# A nanobody against a Porphyromonas LytTR-type domain

The surface this nanobody covered was made mostly of β-strands, with aliphatic and aromatic side chains on their faces and polar residues alongside. It belonged to an HTH LytTR-type domain-containing protein from Porphyromonas. All structures here were computed models, and all binding outcomes were predictions drawn from them rather than measurements.

Target sequence: MVVYKKSCHKEYMIVDFYDQICCLLGDSHRVYIIYNDFTVRSLPLSIEIAQEITRKFYFERINYYTIINTRYFQRVKSCRMLELKNGMKFKVSRRKWHLFKE

Starting nanobody: QVQLVESGGGLVQAGDSLRLSCAASGRSVSDYTYGWFRQALGKEREFVAVIQWSKGSRYYTDSVKGRFTISRDNAKNTVYLQMNSLKPEDTAVYYCARGDGADGGGFIFQRGYAYWGQGTQVTVSS

Predicted complex (target, then binder):
Amino acid sequence: MVVYKKSCHKEYMIVDFYDQICCLLGDSHRVYIIYNDFTVRSLPLSIEIAQEITRKFYFERINYYTIINTRYFQRVKSCRMLELKNGMKFKVSRRKWHLFKE
Amino acid sequence: QVQLVESGGGLVQAGDSLRLSCAASGRSVSDYTYGWFRQALGKEREFVAVIQWSKGSRYYTDSVKGRFTISRDNAKNTVYLQMNSLKPEDTAVYYCARGDGADGGGFIFQRGYAYWGQGTQVTVSS
């Protein structure tokens, strides 16, 4: 668990164990952490910040609002579709598709 | 045009149970993703639970996991939210919503849902 503290507001960000997280969904205001036990947790931070924090733990941003844990990658399908082991499916942006092509 | 009608809200005491119903018109509830959201006074509407159409996967916000169960009944064309061990912090207007999106992953966001019920009030006193 990693705690992040902002100097201006004494905000705390807690990052749980990365092997329990399937993906993060979000925008400029909030991210939603989807866990392998089907729990959803919300954090008040941008997806860009979440991307920065998770980059070194084998997470990959695949479109505007989706970061996946590549450990949970299952398969790719036609039309730039990616499926995770939990059955969730996402459209991969053209820029990121090369990471998943066979 | 689909209509969603919530029912089952009310005033209960902490520790009680309630079951919310969302009766849907039109096509089977199993053909769509359905979610429950809630809005407490002075707060933003927040995600509570979802049942996804494809594999029937069910996701819950962490504060309700283990207490709330989302389900569907195709014969009655109805989606349910069973709420056990209710707490005062569960007090809110609960909304049922149907998602029409073709892509996965949108179920967490209000904008991923095209149709919404009018809401049913749940009040949990201590």

Numbering runs sequentially along each chain, not by an antibody scheme. At the start, the binder's Y60 and D62 made backbone hydrogen bonds along the target's F38 to V40 strand, with Y59 of CDR2 packed beside them. CDR3 laid F107, I108 and F109 on a largely hydrophobic target patch. Each variant was made from, and compared with, the best design so far, called the template.

## Variant 1

CDR3 changed from D to S at position 103 and from I to P at position 108. D103 had grazed target K89, while I108 had packed on target L25, Y32 and V40. After these changes, the binder showed a predicted loss in affinity relative to the template. No reliable pose emerged. Proline may have distorted the loop, but the two changes could not be separated.

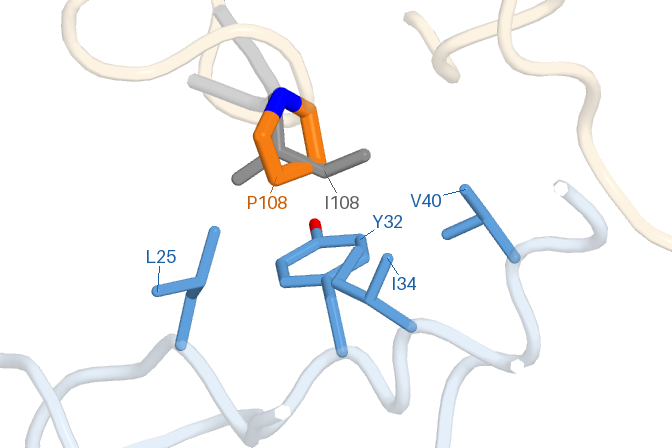
I to P at position 108, laid onto the template's pose near target L25, Y32, I34 and V40, with the old side chain gray, the new one orange and target residues blue. In every panel, a dashed line is a polar contact in that particular model; the description keeps to bonds found in a majority of the models.

## Variant 2

Also in CDR3 came F to L at position 107 and R to Y at position 111. F107 had rested on target M88, and R111 had brushed target D27 and Y65. Introducing the pair lowered the binder's predicted affinity. Its placement was uncertain, so the loss of the ring against methionine was only one possible cause.

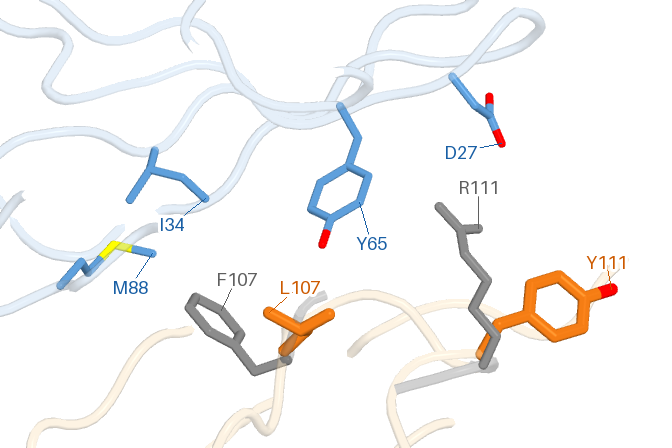
F to L at position 107 and R to Y at position 111, laid onto the template's pose near target D27, I34, Y65 and M88.

## Variant 3

Two CDR3 glycines, neither in steady contact with the target, were replaced: G to Y at position 106 and G to A at position 112. Predicted binding by this variant surpassed that of the template, and it became the new template.

Y106 packed on target L25, Y65 and F90 and hydrogen-bonded to target N63 and T66. A112 made no lasting contact, and the binder's G104 lost its backbone hydrogen bond to target K89. Tyrosine plausibly suited this spot, offering a ring to the hydrophobic residues and a hydroxyl to the polar ones, though this variant did not isolate it.

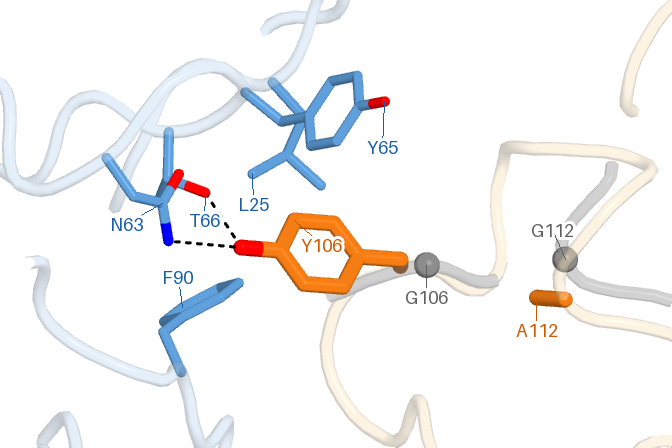
G to Y at position 106 and G to A at position 112, shown with target L25, N63, Y65, T66 and F90.

## Variant 4

This variant combined R to T at position 58, in CDR2, with I to V at position 108. R58 had only skimmed target F38, whereas I108 had sat on target L25, Y32 and V40. What the pair did to predicted binding was reduce it sharply. The model could not settle on a pose, and either change might have been responsible.

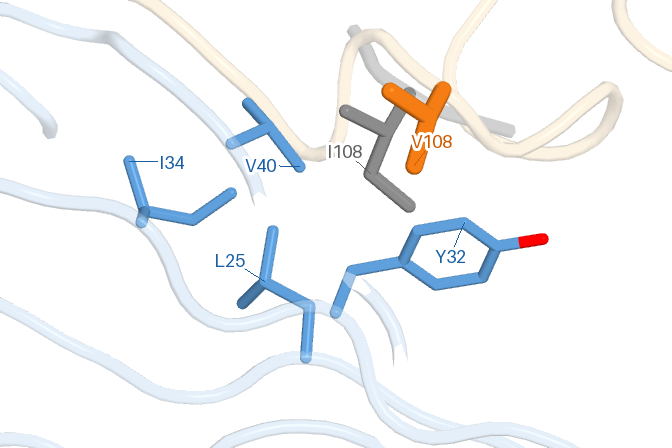
I to V at position 108, with target L25, Y32, I34 and V40.

## Variant 5

Here I to V at position 108 came with two CDR2 changes, S to G at position 54 and K to R at position 55. I108 had packed on target L25, Y32 and V40, S54 had lacked a steady partner, and K55 had grazed target G87. Following these changes, the target was predicted to be bound far better than by the template, and all three were carried forward.

V108 kept the isoleucine's partners, while G54 and R55 made no steady contact in this model. The contacts did not explain the gain, and no single change could claim it. Valine was evidently tolerated, however, which cast suspicion on T58 in variant 4.

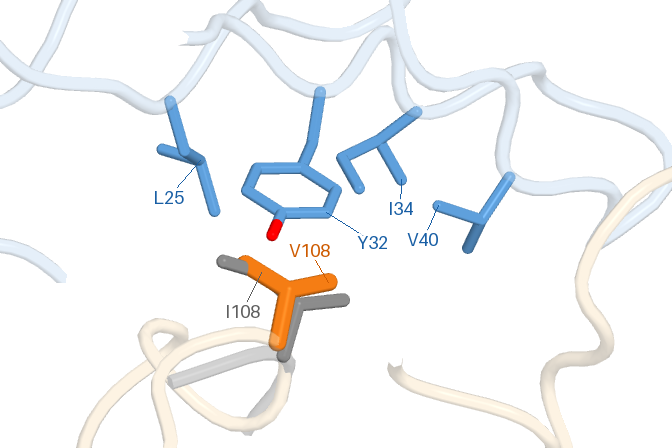
I to V at position 108, among target L25, Y32, I34 and V40.

## Variant 6

The change was Y to G at position 106, where the tyrosine had packed on target L25, Y65 and F90 and hydrogen-bonded to target N63 and T66. The thing to know about this reversion is that it greatly weakened the predicted interaction.

Glycine only brushed target L25 and Y65. In addition, the binder's V108 lost its packing on target V40, and R111 lost its packing on target Y65. This isolated the value of Y106 and suggested that it also helped seat the surrounding loop.

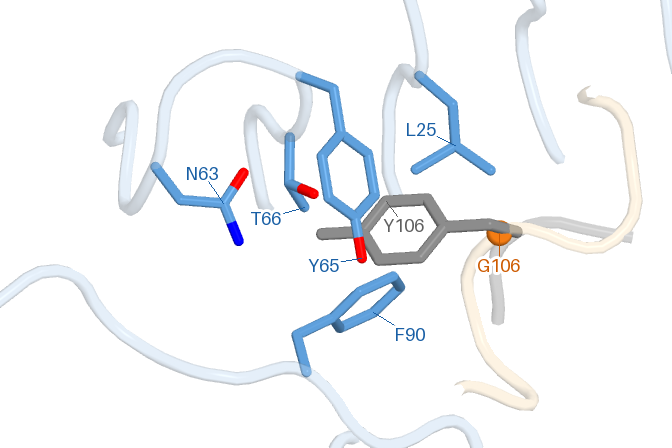
Y to G at position 106, with target L25, N63, Y65, T66 and F90.

## Variant 7

Next came V to P at position 108, where valine had lain against target L25, Y32 and V40. After this change, the binder showed a large loss in predicted affinity.

Proline still reached target L25 and Y32 but no longer V40. The binder's F107 picked up target V40, and R111 formed a salt bridge with target D27, yet these did not compensate. Proline restricts the backbone and lacks an amide hydrogen, so it probably forced a less favorable loop shape.

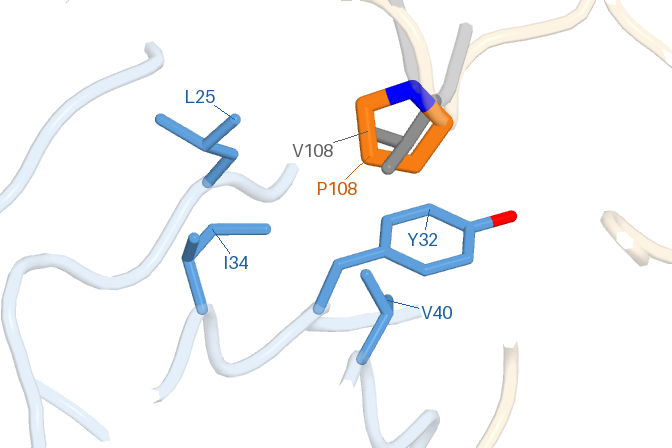
V to P at position 108, with target L25, Y32, I34 and V40.

## Variant 8

This variant changed R to W at position 111, where arginine had packed on target Y65. Introducing tryptophan raised the predicted affinity, and the variant became the template.

W111 packed on the same tyrosine, probably giving it a broader, more rigid surface. The Y111 of variant 2 had been no clean test of a ring here, since it came with a second change and without Y106.

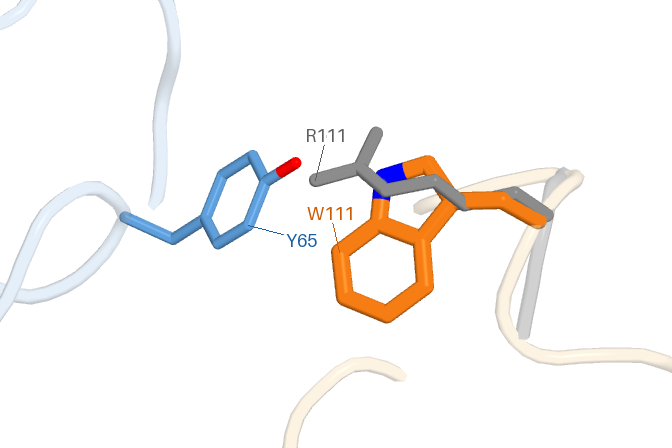
R to W at position 111, beside target Y65.

## Variant 9

In CDR2, the change was S to N at position 57, where serine had lightly touched target F38. Predicted binding by this variant resembled that of the template, which was retained. N57 did pack on F38, but a small polar amide against a phenyl ring presumably offered little net benefit.

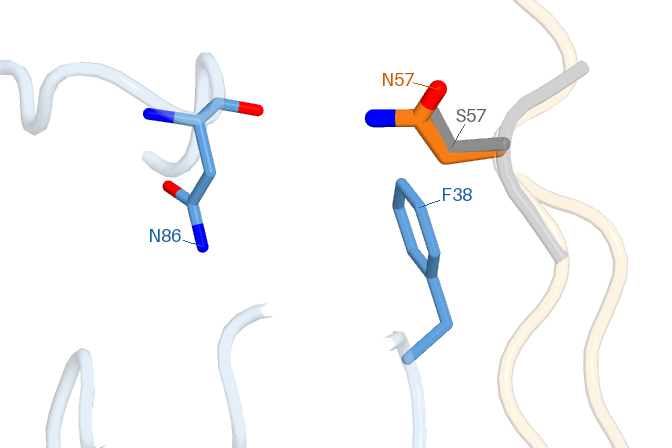
S to N at position 57, with target F38 and N86.

## Variant 10

The change was V to Y at position 108, the residue nestled against target L25, Y32 and V40. What this variant did to predicted binding was reduce it greatly. No dependable pose was found. A site that had accepted isoleucine and valine probably lacked room for an aromatic ring.

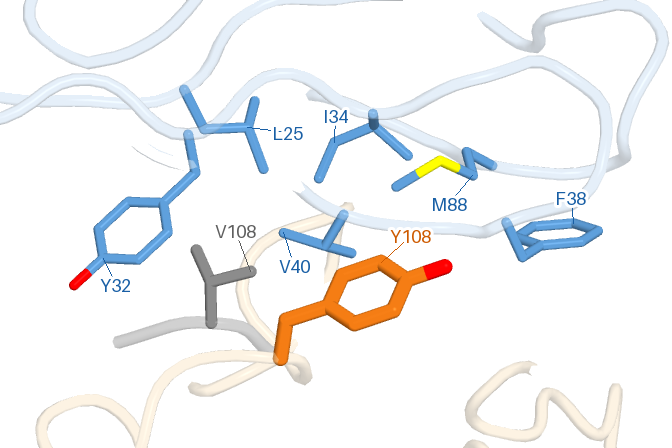
V to Y at position 108, with target L25, Y32, I34, F38, V40 and M88.

## Variant 11

This variant paired R to L at position 58 with V to W at position 108. R58 had grazed target F38, and V108 had packed on target L25, Y32 and V40. Following these changes, the target was predicted to be bound far worse than by the template. The complex could not be modeled with confidence. Crowding by tryptophan would fit variant 10, but losing R58 might have mattered as well.

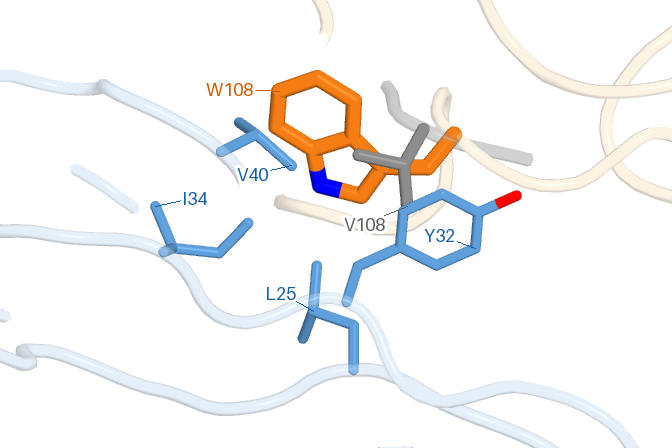
V to W at position 108, with target L25, Y32, I34 and V40.

## Variant 12

Here R to T at position 58 was made alone, replacing an arginine that had only just reached target F38. The thing to know about this change is that it severely weakened the predicted interaction.

The pose became uncertain, as it had whenever R58 was replaced, so T58 could have accounted for variant 4. The arginine's slight contact did not explain so large an effect. It may instead have supported the binder's own structure near Y59 and Y60.

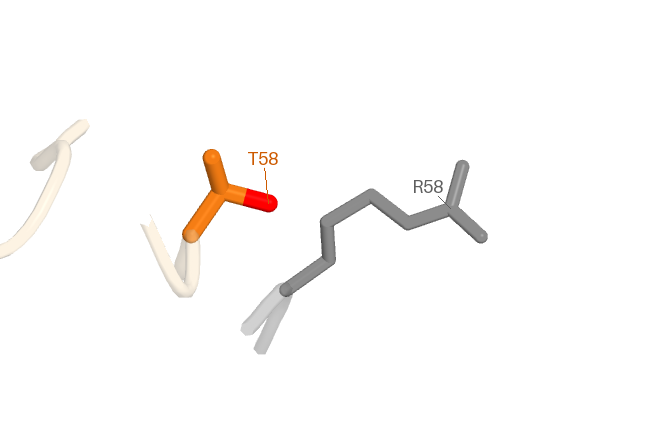
R to T at position 58, with no target residue close enough to be drawn.

## Variant 13

Neighbors in CDR3 changed together: Y to I at position 106 and F to S at position 107. Y106 had packed on target L25, Y65 and F90 and hydrogen-bonded to target N63 and T66, while F107 had covered target I34 and M88. After these changes, the binder showed a steep loss in predicted affinity.

No convincing pose remained. Isoleucine has no hydroxyl and serine offers little hydrophobic surface, so either could have contributed.

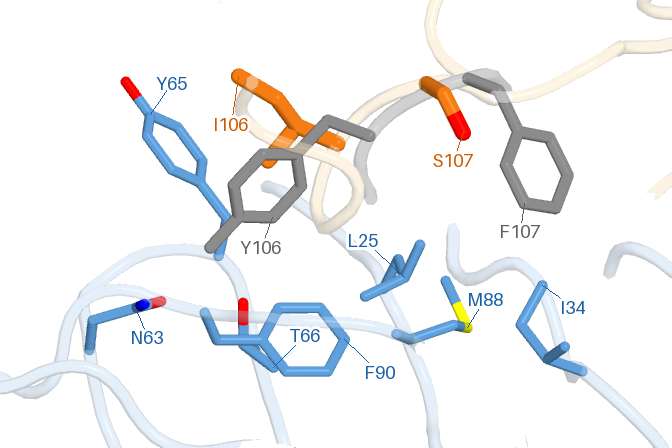
Y to I at position 106 and F to S at position 107, with target L25, I34, N63, Y65, T66, M88 and F90.

## Variant 14

In CDR2, the change was Y to V at position 59. The tyrosine had packed on target I34, F38 and V40 and hydrogen-bonded to target N86. Introducing valine lowered the predicted affinity by a wide margin.

V59 kept only target F38. The binder's K65 gained packing on target T39, but Y106 lost target L25. Valine was apparently too short to span the hydrophobic patch, and its side chain could not hydrogen-bond.

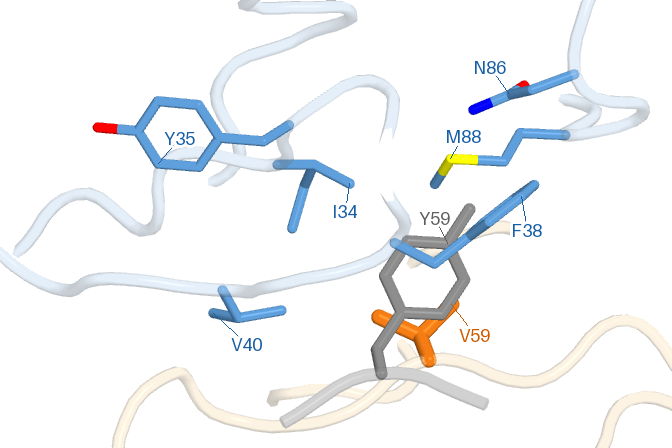
Y to V at position 59, with target I34, Y35, F38, V40, N86 and M88.

## Variant 15

The change was W to A at position 111, where the indole had rested on target Y65. Predicted binding by this variant trailed far behind that of the template. Alanine made no steady contact. Together with variant 8, this suggested that the position needed enough reach and surface to cover Y65.

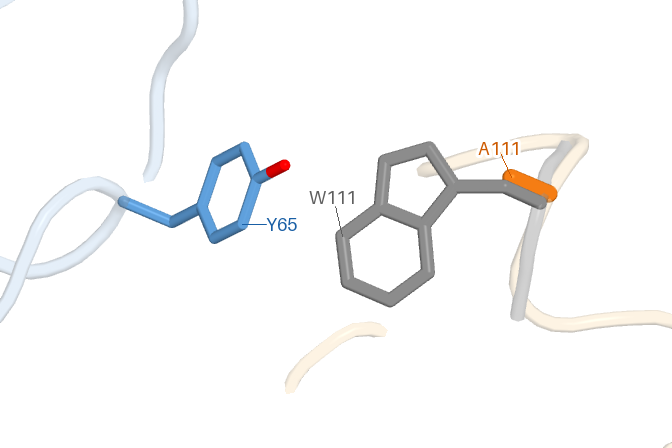
W to A at position 111, beside target Y65.

## Variant 16

CDR2 changed from R to Y at position 55 and from Y to D at position 59. In this template, R55 had hydrogen-bonded to the backbone of target N86, while Y59 had packed on target I34, F38 and V40 and also hydrogen-bonded to N86. What the pair did to predicted binding was reduce it drastically.

The binder could not be reliably placed. Putting a charged aspartate on a hydrophobic patch was a likely cost, in keeping with variant 14, but Y55 was never tested alone.

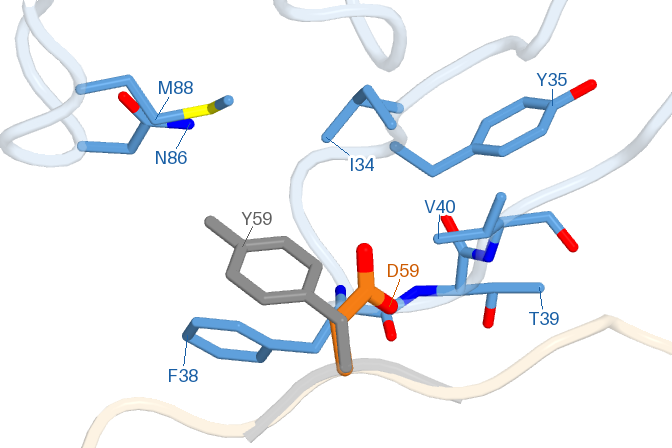
Y to D at position 59, laid onto the template's pose near target I34, Y35, F38, T39, V40, N86 and M88.

## The final design

The best design overall was variant 8, which carried G54, R55, Y106, V108, W111 and A112. It was predicted to bind far better than the starting nanobody, and its interface was modeled with confidence.

Final nanobody: QVQLVESGGGLVQAGDSLRLSCAASGRSVSDYTYGWFRQALGKEREFVAVIQWGRGSRYYTDSVKGRFTISRDNAKNTVYLQMNSLKPEDTAVYYCARGDGADGGYFVFQWAYAYWGQGTQVTVSS

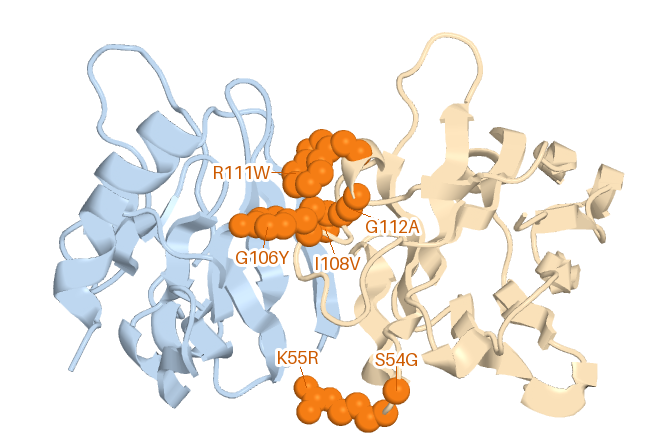
The whole final complex, with the target pale blue, the binder pale orange and the side chains that differ from the start as orange spheres.

## What this target wants from a binder

The predictions favored large aromatic side chains at three binder positions. Y59 spanned target I34, F38 and V40 and hydrogen-bonded to N86. Y106 packed on target L25, Y65 and F90 and hydrogen-bonded to N63 and T66. W111 covered target Y65. At position 108, against target L25, Y32 and V40, they favored a compact branched side chain, valine or isoleucine.

Other binder residues supported the interface without being tested alone. F107 lay on target I34 and M88, F109 on target L25, G26 and Y32, and R55 reached the backbone of target N86. From the framework, F47 packed on target V40, Y60 and D62 hydrogen-bonded along the target strand, D62 formed a salt bridge with target R41, and K65 hydrogen-bonded to target D37 and T39.

The predictions argued against proline or bulky rings at binder position 108, against shrinking Y59, Y106 or W111, and against replacing R58, even though it made so little contact with the target.